# Recognition of a Symplekin/Pta1 N-terminal domain by a helical minibinder

The target, a Symplekin/Pta1 N-terminal domain-containing protein from Bilateria: MERPSKDGEPPAVIDVTTSEKVVELLNQAALIPTDEKLTVLKQVQELIINKDPSLLDNFLDEIIAFQTDRSMEVRKFVIGFIEEACKRDNELLLRLIANLNLLLKDDSVNVVKKAILSLTQLYKVALQVGGAGRPEPTGPDRN

The starting minibinder, 74 residues long: NKKEKKELEKAIEEFLKQAKKIIKDYNKKIKKLYKKAKNGGKDAQKELKKAIKDFDKVKKILYKAMDALEKLLQ

The site lay across target helices, where hydrophobic side chains such as Leu94, Leu104, Val109, Ile116, Tyr123 and Leu127 were interspersed with lysines. On the binder's first helix, Leu8, Ala11 and Ile12 gathered around Tyr123, while Phe15 met Leu104 and Leu119. Its second helix ran from Asp54, against Val109, to Leu72, against Leu127. Throughout, residues numbered above 74 belong to the target, and the others named belong to the binder.

All structures and binding effects described here were predicted by computation, not measured.

## Trial 1: I22L and L72W

I22L with L72W was a large predicted loss for binding. Ile22, on the first helix, had grazed target Leu104, and Leu72 had rested against Tyr123, Lys124, Leu127 and Gln128. Tryptophan may have been too bulky there, but no reliable complex emerged to show it.

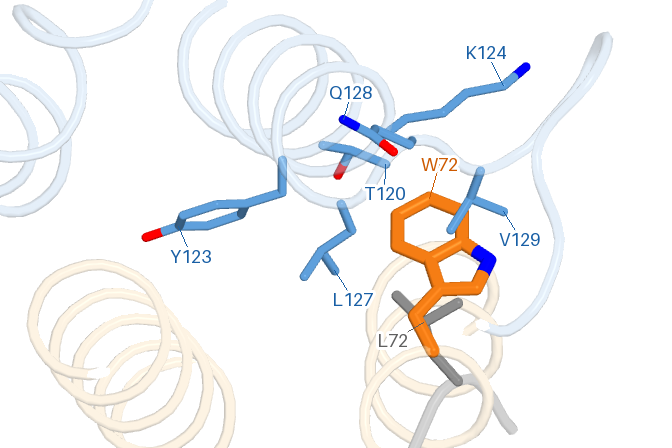
L72W near target Tyr123, Lys124, Leu127 and Gln128, with the old side chain gray, the new one orange and target residues blue. Each close-up shows one of several predicted models, with close polar atoms joined by dashes; the text follows the consensus of the predictions, so the two can differ.

## Trial 2: I12F and L72Y

For I12F with L72Y, predicted binding was far lower than for the starting design, and the binder could not be placed with confidence. Both original side chains had touched target Tyr123, so adding aromatic rings may have crowded it.

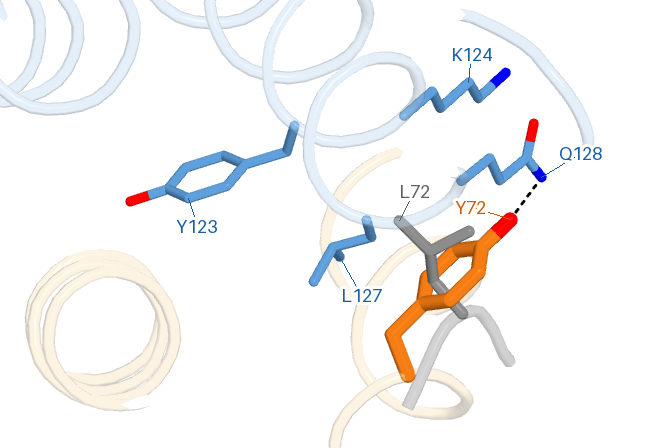
L72Y beside target Tyr123, Lys124, Leu127 and Gln128.

## Trial 3: F15M and I22F

With F15M and I22F in place, modelled engagement of the target was far worse. The pair removed a ring near target Leu104 and added one two turns along the helix. Without a dependable structure, neither change could be singled out.

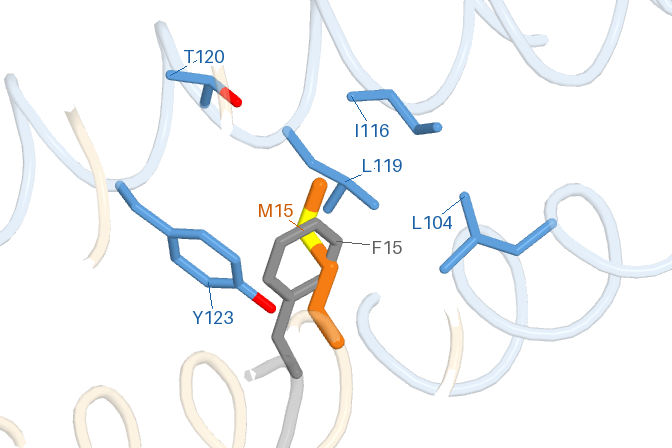
F15M among target Leu104, Ile116, Leu119 and Tyr123.

## Trial 4: Q18N and L62I

Q18N with L62I was a heavy computed loss, leaving the binder's position uncertain. Gln18, on the first helix, had brushed target Asn101, Leu104 and Lys105; Leu62, on the second, had lain against Ile116. Either asparagine's shorter reach or isoleucine's branching near the backbone could have been responsible.

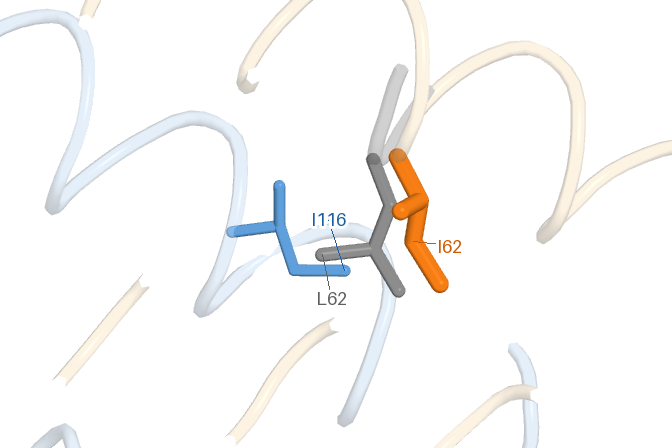
L62I next to target Ile116.

## Trial 5: E9K and L62D

For E9K with L62D, predicted binding was higher, and both substitutions were carried forward. Lys9 gave up glutamate's faint contact with target Leu127, while Asp62 stayed against Ile116. Binder Phe15 gained Ile116 and Tyr123 as Leu8 left Leu93 and Leu94. Aspartate is an unlikely partner for isoleucine, so the local contacts did not explain the gain.

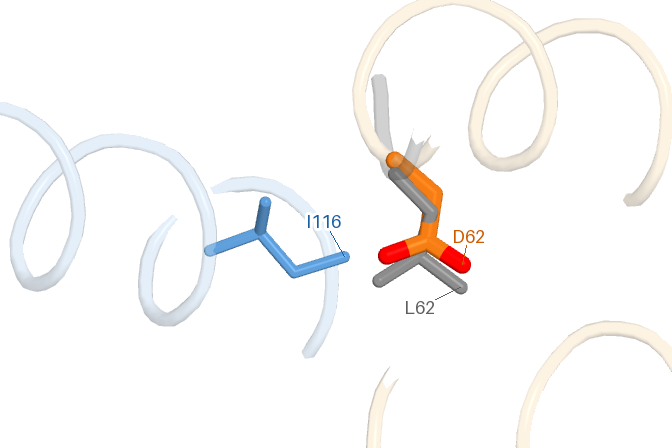
L62D beside target Ile116, with the old binder laid onto the new pose.

## Trial 6: Q18W and A65Q

With Q18W and A65Q, the target was predicted to be engaged far worse than by the best design so far. Gln18 had skimmed target Leu104 and Lys105, and Ala65, on the second helix, had sat against Thr120. Either enlargement may have exceeded the available space, although no trustworthy arrangement was found.

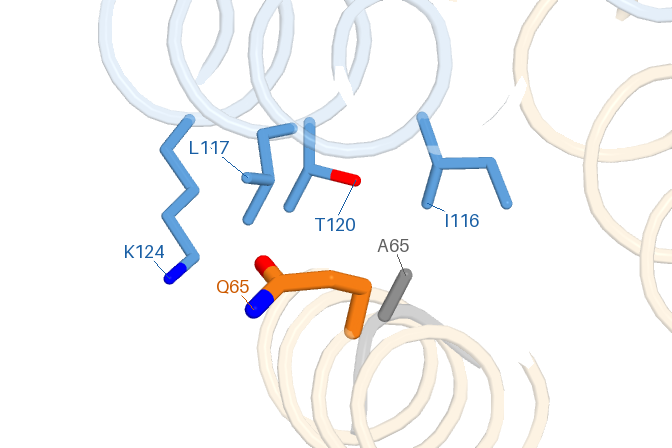
A65Q near target Ile116, Leu117, Thr120 and Lys124.

## Trial 7: A11G and E14K

A11G with E14K was a large loss for modelled binding. Gly11 lacked the methyl group that had met target Tyr123 and only grazed Ile97. Lys14 scarcely reached Asn101, where glutamate had made no lasting contact. Binder Phe15 also lost Tyr123, though Leu8 regained Leu93 and Leu94. Glycine plausibly weakened both the packing and the first helix.

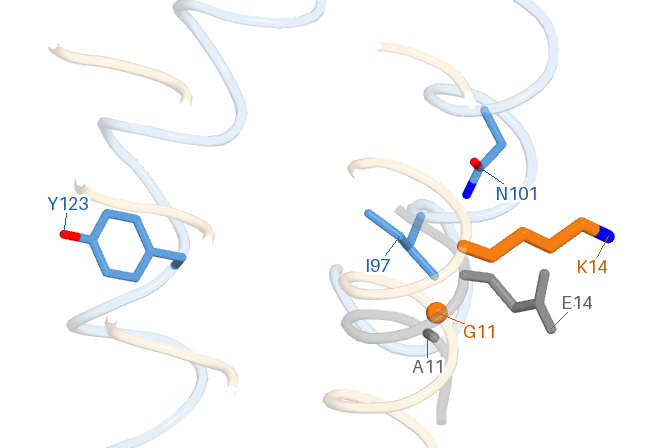
A11G and E14K with target Ile97, Asn101 and Tyr123.

## Trial 8: Q18N and I22N

For Q18N with I22N, computed binding was far lower, with no convincing complex. In the best design so far, Ile22 rested on target Leu104 and Gln18 touched it lightly. Short, polar asparagines probably made poor partners for that leucine.

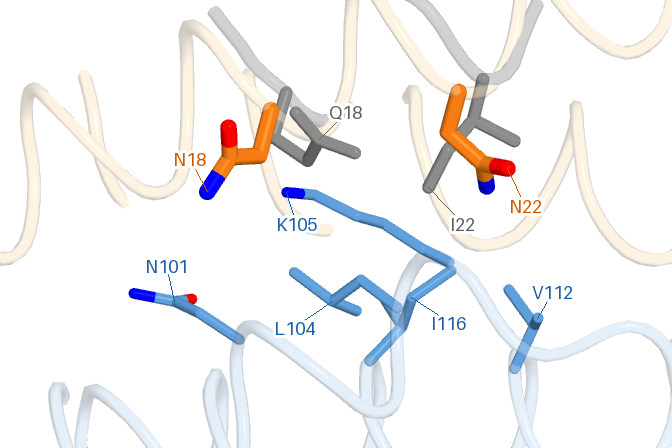
I22N and Q18N near target Asn101, Leu104, Lys105 and Val112.

## Trial 9: Q18L and K57E

With Q18L and K57E in place, predicted engagement improved, and this became the best design so far. Leu18 settled against target Asn101 and Leu104, replacing glutamine's glancing contacts. On the second helix, Lys57 had barely met the like-charged target Lys113, whereas Glu57 formed a salt bridge with it. Binder Leu8 also gained Leu94, and Val58 gained Val112. Hydrophobic burial and charge pairing may both have contributed.

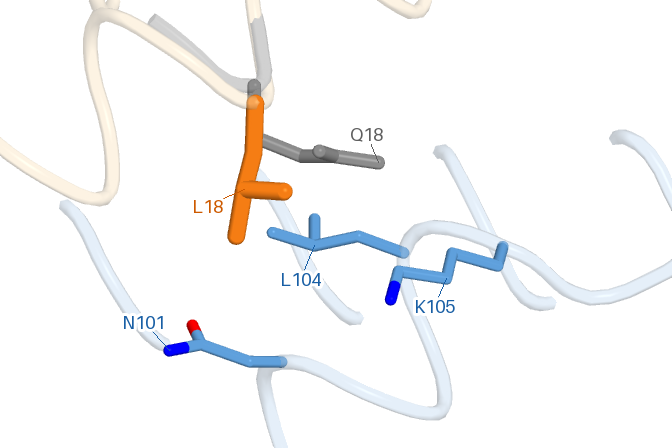
Q18L beside target Asn101, Leu104 and Lys105.

## Trial 10: I61E and L72D

I61E with L72D was roughly neutral for predicted binding and was not kept. Glu61 retained isoleucine's contacts with target Lys113 and Leu117 but lost Ile116, while Asp72 only skimmed Lys124 and Leu127. Placing these second-helix acids near target lysines may have offset the reduced packing.

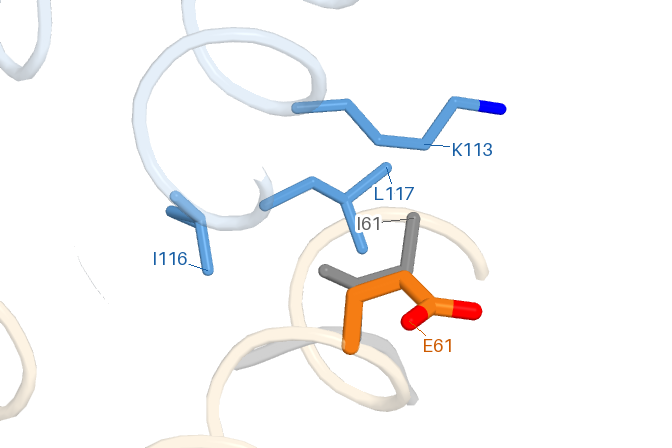
I61E among target Lys113, Ile116 and Leu117.

## Trial 11: Y26W and E57F

For Y26W with E57F, modelled binding was far lower. On the first helix, Trp26 lay against target Val109 and Val112, where tyrosine had hardly reached Val109. Phe57 still touched Lys113 but could not form the salt bridge, and binder Val58 lost Val112. The missing charge pair probably outweighed the added packing.

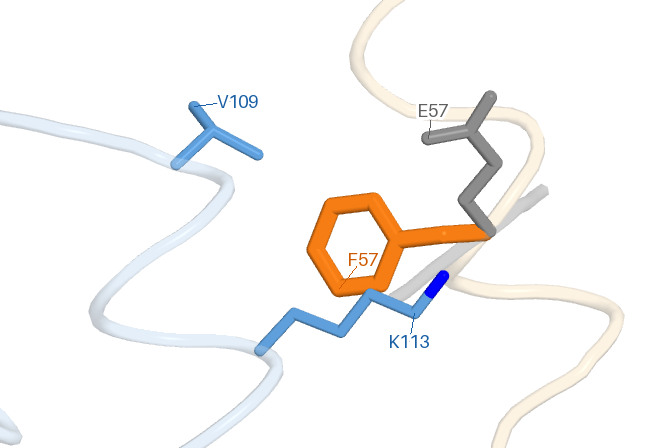
E57F near target Val109 and Lys113, with the old binder laid onto the new pose.

## Trial 12: K9L and L18F

With K9L and L18F, the target was expected to be engaged worse than by the best design so far. Position 9 remained marginal, just brushing target Leu127. Phe18 kept Leu104 but exchanged Asn101 for Lys105, and binder Val58 lost Val112. A rigid ring may have fitted this patch less well than leucine.

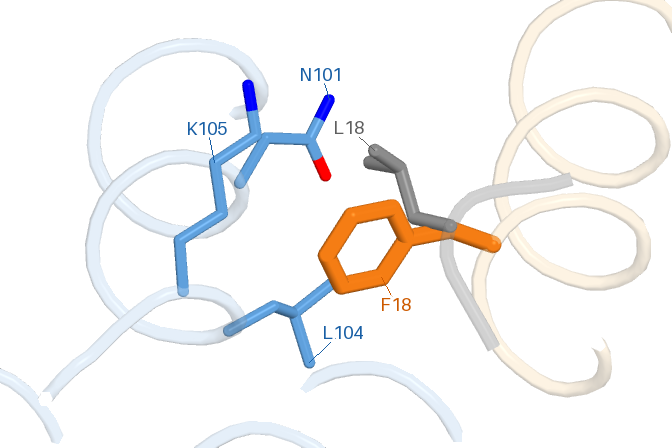
L18F beside target Asn101, Leu104 and Lys105.

## Trial 13: F15Y and Y26F

F15Y with Y26F was computed to be about binding-neutral and was not adopted. Tyr15 preserved the ring's contacts with target Leu104 and Leu119, though not Ile116. Phe26 grazed Val109 as tyrosine had. Adding a hydroxyl to one ring while removing it from the other appeared tolerable.

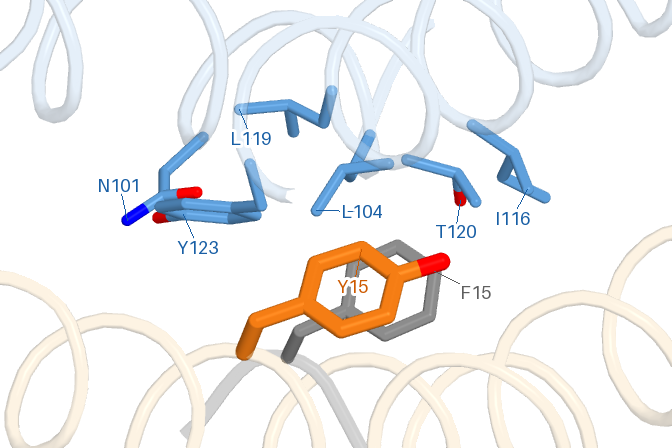
F15Y among target Leu104, Ile116, Leu119 and Tyr123.

## Trial 14: I12T and I61M

For I12T with I61M, predicted binding was lower. Thr12 still met target Tyr123 and Leu127, but with a smaller, more polar side chain. Met61 kept Lys113 and Leu117, yet both it and binder Asp62 lost Ile116. New contacts at the end of the second helix apparently did not compensate. Since Glu61 had also lost Ile116 without a net penalty, threonine may have contributed to the decline.

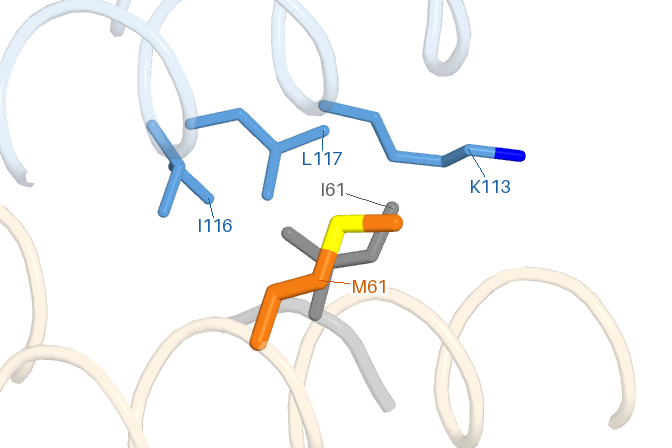
I61M near target Lys113, Ile116 and Leu117.

## Trial 15: L8M and L18I

With L8M and L18I, modelled engagement about matched the best design so far, which was retained. Met8 reproduced leucine's contacts with target Leu93, Leu94, Tyr123, Ala126 and Leu127. Ile18 held Asn101 and Leu104 and added Lys105. Both positions seemed to accept another hydrophobic side chain of similar size.

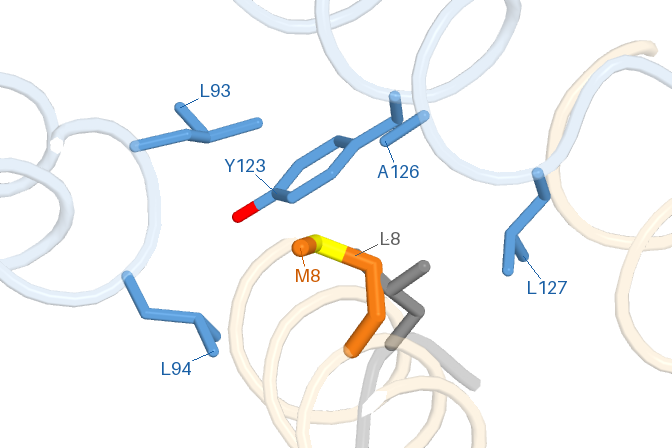
L8M among target Leu93, Leu94, Tyr123, Ala126 and Leu127.

## Trial 16: E4K and E57K

E4K with E57K was a large predicted loss. Near the binder's N-terminus, Glu4 had touched target Leu94 close to the like-charged Glu91, and Lys4 instead formed a salt bridge with that glutamate. Lys57, however, lost its hold on Lys113, and packing shifted elsewhere. The new bridge apparently could not replace the old one, although neither substitution was tested alone.

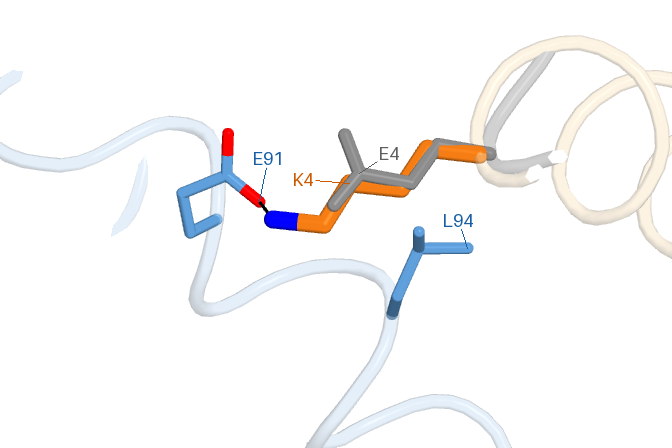
E4K near target Glu91 and Leu94, with the old binder laid onto the new pose.

## The final design

The best design overall came from trial 9. It carried E9K, Q18L, K57E and L62D, and was predicted to bind far better than the start, through a confidently modelled interface.

Its sequence: NKKEKKELKKAIEEFLKLAKKIIKDYNKKIKKLYKKAKNGGKDAQKELKKAIKDFDEVKKIDYKAMDALEKLLQ

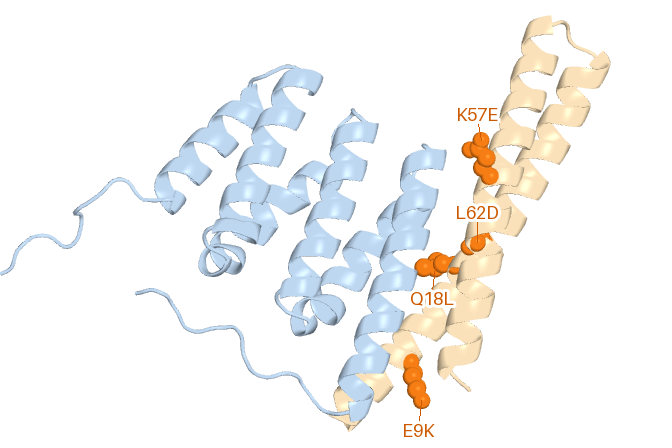
The final complex, with the target pale blue, the binder pale orange and the side chains changed by E9K, Q18L, K57E and L62D as orange spheres.

## What this target wanted from a binder

The predictions favored a broad hydrophobic face supported by a charge pair. On the binder's first helix, leucine or methionine at 8, Ala11 and Ile12 covered the region around target Tyr123. Phenylalanine or tyrosine at 15, leucine or isoleucine at 18, and Ile22 surrounded Leu104. On the second helix, Val58, Ile61, Ala65 and Leu69 followed the target from Val109 to Tyr123, while Glu57 paired with Lys113. Acids were also accommodated at 61, 62 and 72.

Because substitutions came in pairs, preferences at single positions remained inferences. With that caution, the predictions argued against large rings at 12, 18, 22 or 72, asparagine at 18 or 22, glycine at 11, threonine at 12 and glutamine at 65. They also favored keeping the ring at 15 and the negative charge at 57.